This target, a DinB family protein from Chloroflexota, presents a mostly helical surface on which leucines and aromatic rings lie among arginines and glutamates. A binder has to cover the greasy parts while accommodating the charged groups around them. Here a 92-residue minibinder is edited one residue at a time, and each variant is compared with the current lead, at first the starting design. Every structure and outcome below is a model's prediction, and none comes from an experiment.

Target sequence: MRVALIDDLTADLEAARTAFLAALDGVTQEQFVRRPPGDVGDGEERWPIRDVCWHVGQYDDLQRRVILAASEGRALPANDPTHRPAYLNTPDLLREWLAQSRRTLVVLATRLDEDTLNREFEGAAGRTMTARGILKWVAQHERNHIAQVETLRALPPTEER

Starting binder sequence: MSEEDEQFLFKAKIKLDLFIEEELADDVLYELEFDEPEEVKNEDGETALDLTVDLLLLRNGNSRTYSLDVEIDPNEDIEEQAEEIAEEIFSQ

In silico complex, binder last:
């Protein structure tokens, strides 16, 4: 039973990552850093694919740290996004970073037992959370960004706008 | 710190993560951080990277923290240096 639950969670994470990386297939450097046209809003709607990739991997890292802190009984880390390091600016480098962020999350997940996976704790906003619920949401959160990537890569080149 | 040094440290951390995971039992959780990296000059006058490696281990509700000050040379083999750091941490 313990093995089956972890296998389901990690398979879901792997499927989501595979689909996200497939959306990046063939993305050129110009597409990778291309911003949506216009000046609409702040935040995620202004991101190029590069920054979506940074966010997706940073989310893996944040949730890994949340699970670890909860398992230790420590205060949960703040959900404060960090700056993307300037060197993380190409598809190959962001793919490597995405691979590492997912790998360390999966390593953590495979080391949890069923009791720890199902243990309830209070999240930062007062919500009841579990490691299982977090891992499941990480996969869905990543899937939600696939449509964003597909839209961004289909934008015309900046000089044509 | 230069973008080349940041990229080097990122790759070094990947290698160190792998060596740590190989040493740990399957039920041990861990967190690895590189803290306060700084470019310095080594004894040969070449650039080196001083930093603190922090390792938290968690098993069955018990935690241990290791901290090690290291100097990483971006002109030397990354995997050998990561292995040496892991060996030093676990020799404590």
């Amino acid at each position: 039973m313990r093995v089956a639950l972890i296998d389901d969670l990690t398979a879901d994470l792997e499927a989501a990552r595979t689909a996200f990386l497939a959306a990046l297939d063939g993305v050129t450097q110009e597409q990778f850093v291309r911003r949506p046209p216009g000046d609409v809003g702040d935040g995620e709607e202004r991101w190029p694919i590069r920054d979506v990739c940074w966010h997706v991997g940073q989310y893996d890292d944040l949730q890994r740290r949340v699970i670890l802190a909860a398992s230790e009984g420590r205060a949960l880390p703040a959900n404060d996004p960090t700056h993307r390091p300037a060197y993380l600016n190409t598809p190959d480098l962001l793919r490597e970073w995405l691979a590492q962020s997912r790998r360390t999350l999966v390593v953590l997940a495979t080391r949890l037992d069923e009791d720890t996976l199902n243990r309830e704790f209070e999240g930062a906003a007062g919500r009841t959370m579990t490691a299982r619920g977090i891992l499941k949401w990480v996969a869905q959160h990543e899937r939600n960004h696939i449509a964003q990537v597909e839209t961004l890569r289909a934008l015309p080149p900046t000089e044509e706008r | 710190m230069s973008e080349e040094d940041e990229q080097f440290l990122f790759k070094a951390k990947i290698k160190l993560d792998l060596f740590i995971e190989e040493e740990l039992a399957d039920d041990v959780l861990y967190e690895l951080e590189f803290d306060e990296p700084e470019e310095v000059k080594n004894e040969d006058g070449e650039t080196a990277l001083d930093l603190t490696v922090d390792l938290l281990l968690l098993r069955n509700g018990n935690s241990r923290t290791y901290s090690l000050d290291v100097e990483i040379d971006p002109n030397e083999d990354i995997e050998e240096q990561a292995e040496e750091i892991a060996e030093e941490i676990f020799s404590q």

## F10L

Is F10L, in the binder's first helix, predicted to strengthen, weaken or preserve binding? It weakens it greatly, by this estimate. The phenylalanine rests against the target's E96, W97 and Q100, whereas leucine only grazes target Y87. Binder D17 also trades its hydrogen bond to target Q100 for a salt bridge with R103. Leucine is still hydrophobic, so the ring's reach and flat face probably matter.

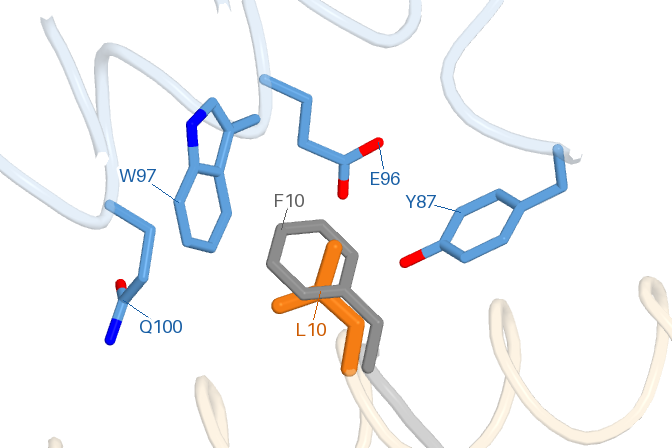
F10L near target Y87, E96, W97 and Q100, with the old side chain gray, the new one orange and target residues blue. In every panel, a dashed line is a polar contact in that particular model; only those that persist from model to model count as bonds in the text.

## E31K

Does E31K, in the binder's first strand, leave predicted binding intact? Yes, essentially untouched. Both side chains lie against target L68, although lysine brings a positive charge near target R65. The contact may depend on the carbon stem they share more than on the charged tip.

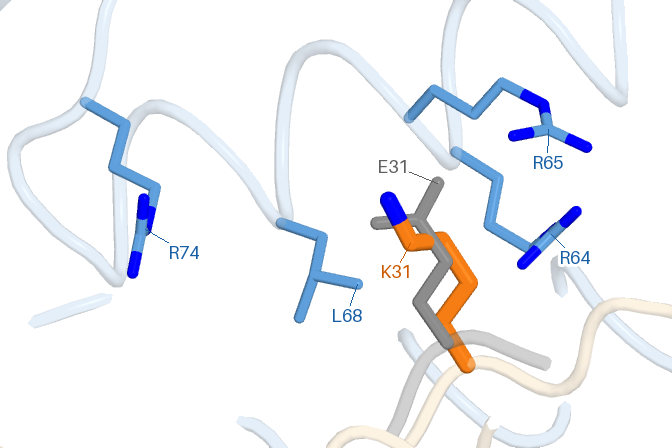
E31K beside target R64, R65, L68 and R74.

## D17F

True or false: would D17F, in the first helix, favor modelled binding? False; it would disfavor it. Aspartate hydrogen-bonds to target Q100, while phenylalanine leans on target T104 instead. Farther away, binder L56 and L58 lose contacts with target E72 and S71, respectively. Despite a few new contacts, the ring seems a poor exchange for a small polar group.

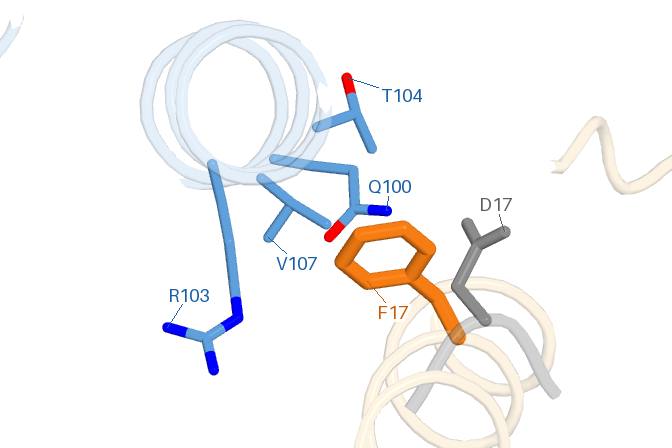
D17F among target Q100, R103, T104 and V107.

## F10I

What is your best estimate of how F10I affects binding? It is predicted to weaken it severely. The ring's contacts with target E96, W97 and Q100 give way to no reliable placement of the binder, so there are no new contacts to read. A compact, branched side chain apparently cannot stand in for the ring.

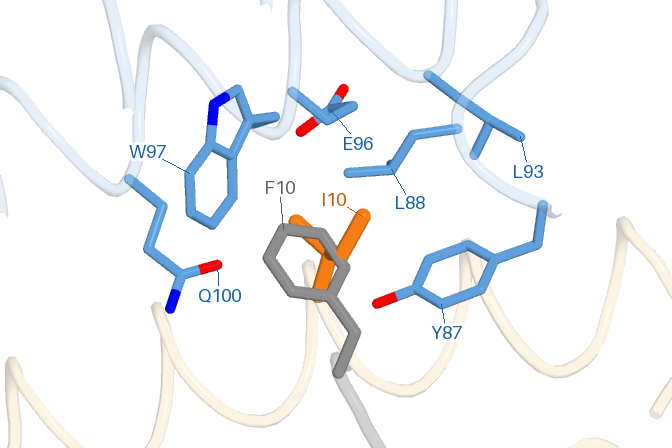
F10I with target Y87, L88, L93, E96, W97 and Q100.

## L18K

Does computed binding survive L18K, in the first helix? Yes, and it improves. Lysine lies against target R103 as leucine does, but puts like charges close together, which would ordinarily be unfavorable. Binder F10 gains a contact with target L88, yet the contacts offer no clear explanation for the gain. This variant becomes the current lead.

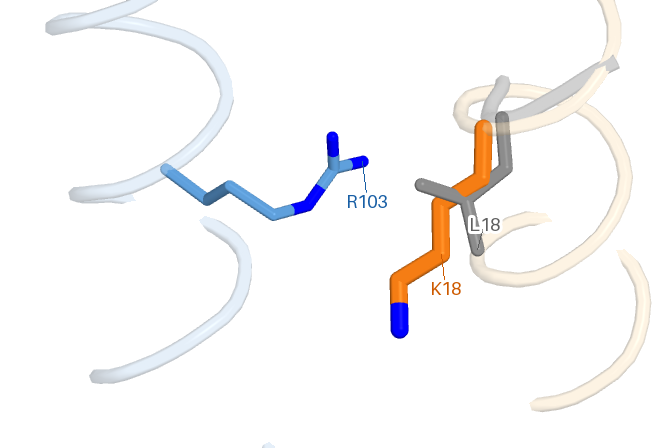
L18K next to target R103.

## F10L with K18 present

Is it true that F10L would favor predicted binding in this new background? No, it would strongly disfavor it. In the current lead, the ring touches target Y87, L88, E96 and W97, while leucine just brushes Y87 and W97. Binder K11 also loses its salt bridge to target E96, suggesting that the ring helps seat its neighbors.

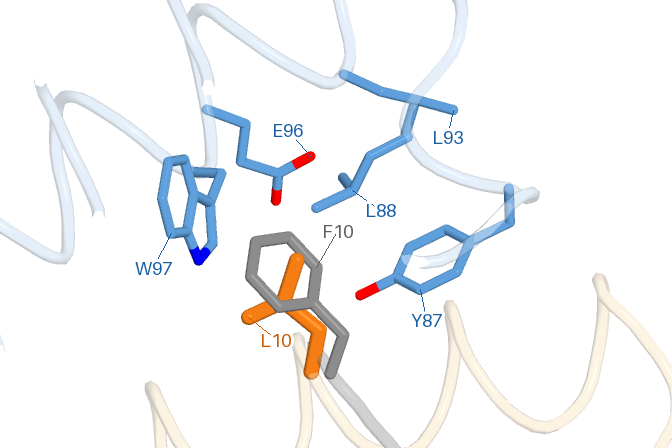
F10L with target Y87, L88, L93, E96 and W97.

## V28T

Would you expect V28T, in the loop before the first strand, to strengthen, weaken or preserve binding? The prediction is that it preserves it. Both residues hydrogen-bond to target R111 through the backbone, an interaction that a side chain of similar shape has little reason to disturb.

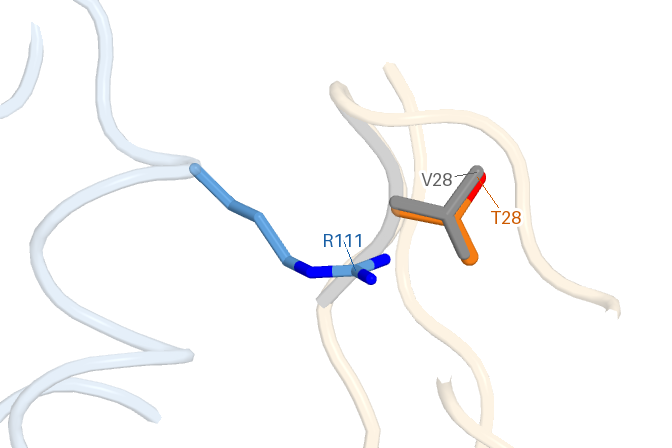
V28T beside target R111.

## E6G

Does E6G, early in the first helix, leave modelled binding intact? Yes, and it strengthens it. Glutamate presses against target Y87, which glycine hardly reaches. Binder E3 gains a hydrogen bond to target N89 and binder L56 meets target L68, though binder F10 loses touch with Y87. Glycine usually costs a helix some stability, but here the extra room may let it settle against the target's loop. The current lead now carries E6G and L18K.

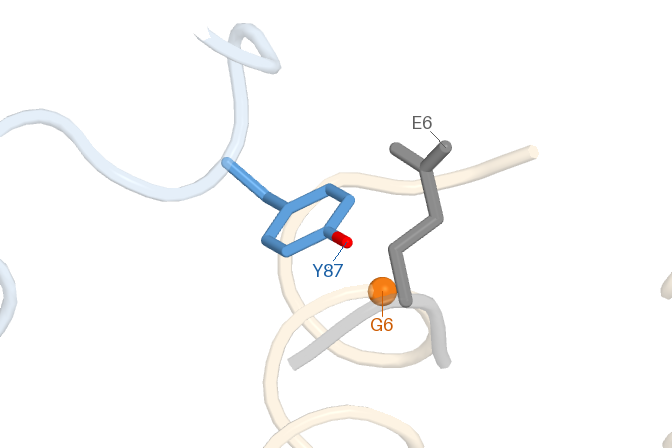
E6G beside target Y87.

## Q7V

True or false: would Q7V, one residue along that helix, favor computed binding? False; it would be about the same. Valine keeps glutamine's contacts with target Y87 and L93 but cannot make its hydrogen bond to the Y87 backbone. The bond from binder E3 to target N89 also disappears. Nonpolar contact appears to be enough here.

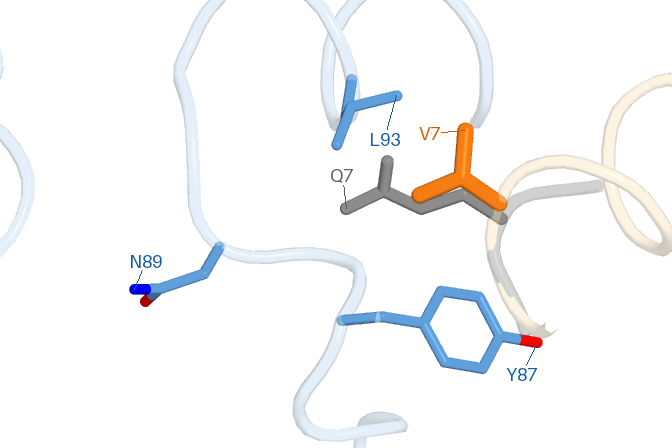
Q7V with target Y87, N89 and L93.

## F10D

By your estimate, does F10D strengthen, weaken or preserve binding? It is predicted to weaken it drastically. Phenylalanine covers target L88, E96 and W97, but with aspartate the binder finds no dependable position. A short, negatively charged group is probably ill suited to a greasy patch bordered by glutamate.

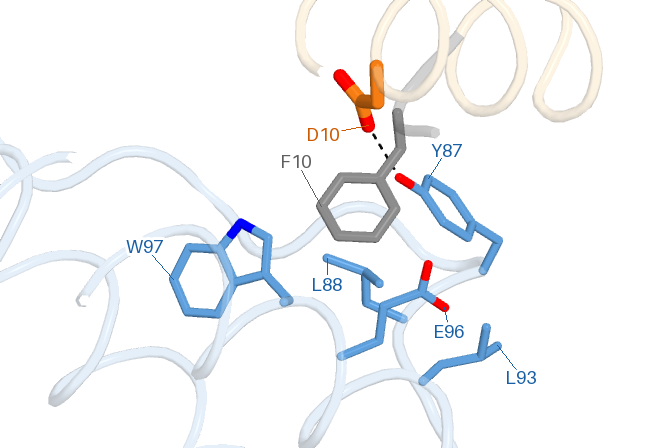
F10D with target Y87, L88, L93, E96 and W97.

## L29Y

Is predicted binding intact after L29Y, in the first strand? No, it is badly impaired. Leucine nestles against target L68, R111 and L112. Tyrosine keeps L68, reaches target L108 and hydrogen-bonds to target R64, but gives up R111 and L112. Binder E21 also loses its backbone hydrogen bond to R111. The longer, polar-tipped ring may fit this hydrophobic spot too poorly for a new bond to compensate.

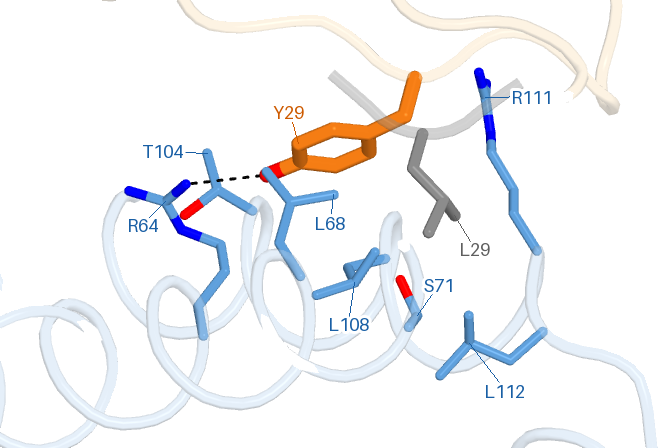
L29Y among target R64, L68, S71, T104, L108, R111 and L112.

## F10R

True or false: relative to the current lead, would F10R favor modelled binding? False; it would disfavor it heavily. Arginine forms a salt bridge with target E96 but abandons the ring's packing against L88 and W97. Binder K11 loses its own bridge to E96, and binder E3 and Q7 lose their hydrogen bonds to the target's loop. Charge pairing seems no substitute for aromatic packing.

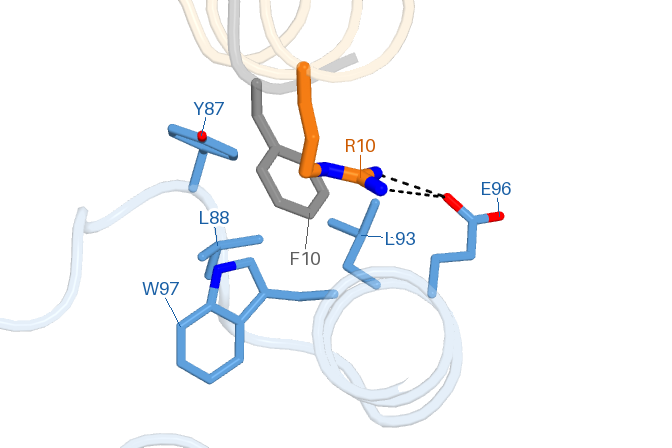
F10R with target Y87, L88, L93, E96 and W97.

## G6I

Which way would you expect G6I to move binding, if at all? It weakens it sharply, by this estimate. Isoleucine makes real contact with target Y87, where glycine scarcely does. However, binder E3 and Q7 lose their hydrogen bonds to that loop, and Q7 leaves target L93. Since Q7V sheds the same bonds harmlessly, crowding by a branched side chain is the likelier cause.

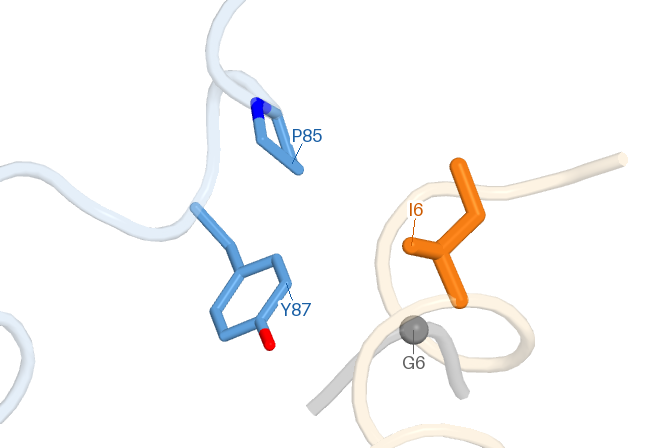
G6I near target P85 and Y87.

## K18L

Does K18L leave computed binding intact? Yes, it is almost unchanged. Leucine keeps the contact with target R103 and removes the neighboring like charge. The earlier advantage of lysine does not show in this background, so any preference for it is doubtful. K18 stays in the current lead.

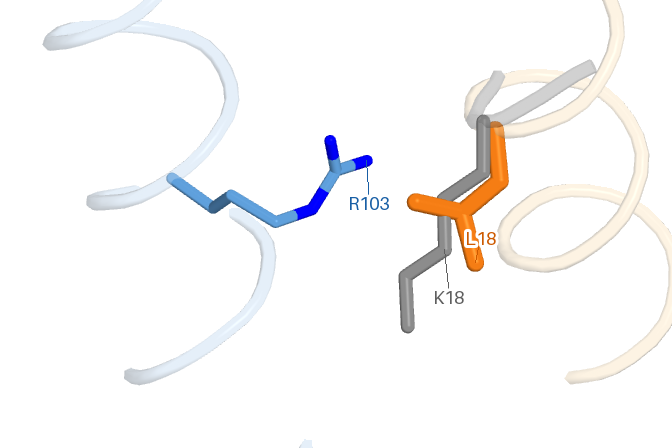
K18L next to target R103.

## D26Y

Would it be true to say that D26Y, in the loop before the first strand, favors predicted binding? No, it disfavors it. Aspartate is only marginally in touch with target R111, while the tyrosine residue makes a backbone hydrogen bond to it. Binder D17 and E21 also gain salt bridges with target R103 and R111, respectively. These added contacts do not explain the decline.

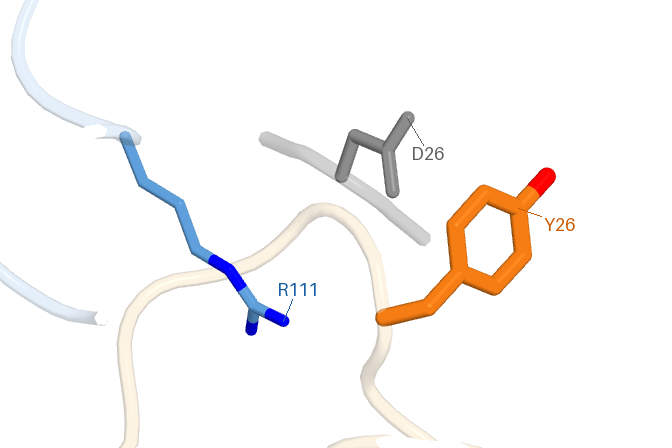
D26Y beside target R111, with the old binder laid onto the new pose.

## E33N

What is your estimate for E33N, in the first strand: stronger, weaker or similar binding? Similar, according to the prediction. Glutamate only skims target R65, and asparagine has no consistent partner on the target, so there is presumably little to lose.

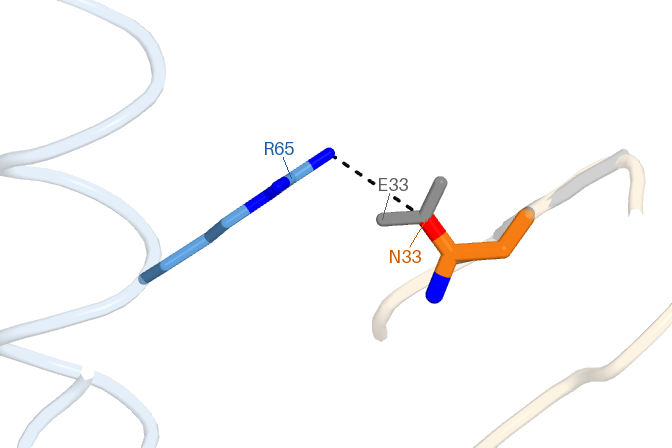
E33N near target R65.

## What the target wants

The best design overall carries E6G and L18K. It is predicted to bind better than the starting design, with a confidently modelled interface.

Final binder sequence: MSEEDGQFLFKAKIKLDKFIEEELADDVLYELEFDEPEEVKNEDGETALDLTVDLLLLRNGNSRTYSLDVEIDPNEDIEEQAEEIAEEIFSQ

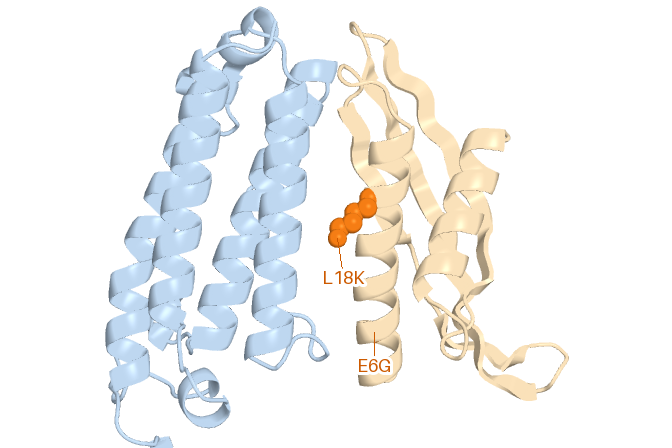
The final complex, with the target pale blue, the binder pale orange and the side chains that differ from the start as orange spheres.

The predictions favor two hydrophobic anchors on the binder: phenylalanine at position 10, against target L88, E96 and W97, and leucine at 29, against target L68, R111 and L112. Between them, they favor the small polar D17 facing target Q100, and glycine at position 6, leaving room beside target Y87.

The modelled interface also includes salt bridges from binder K11 and E21 to target E96 and R103, backbone hydrogen bonds to target R111, and binder L56, L58 and S63 around target E72. The importance of these contacts is not tested directly. Binder positions 7, 28, 31 and 33 tolerate the substitutions tried, and 18 accepts lysine or leucine.

The predictions argue against aliphatic or charged replacements for binder F10, branched bulk at position 6, and aromatic rings at 17, 26 or 29, even when these bring new contacts.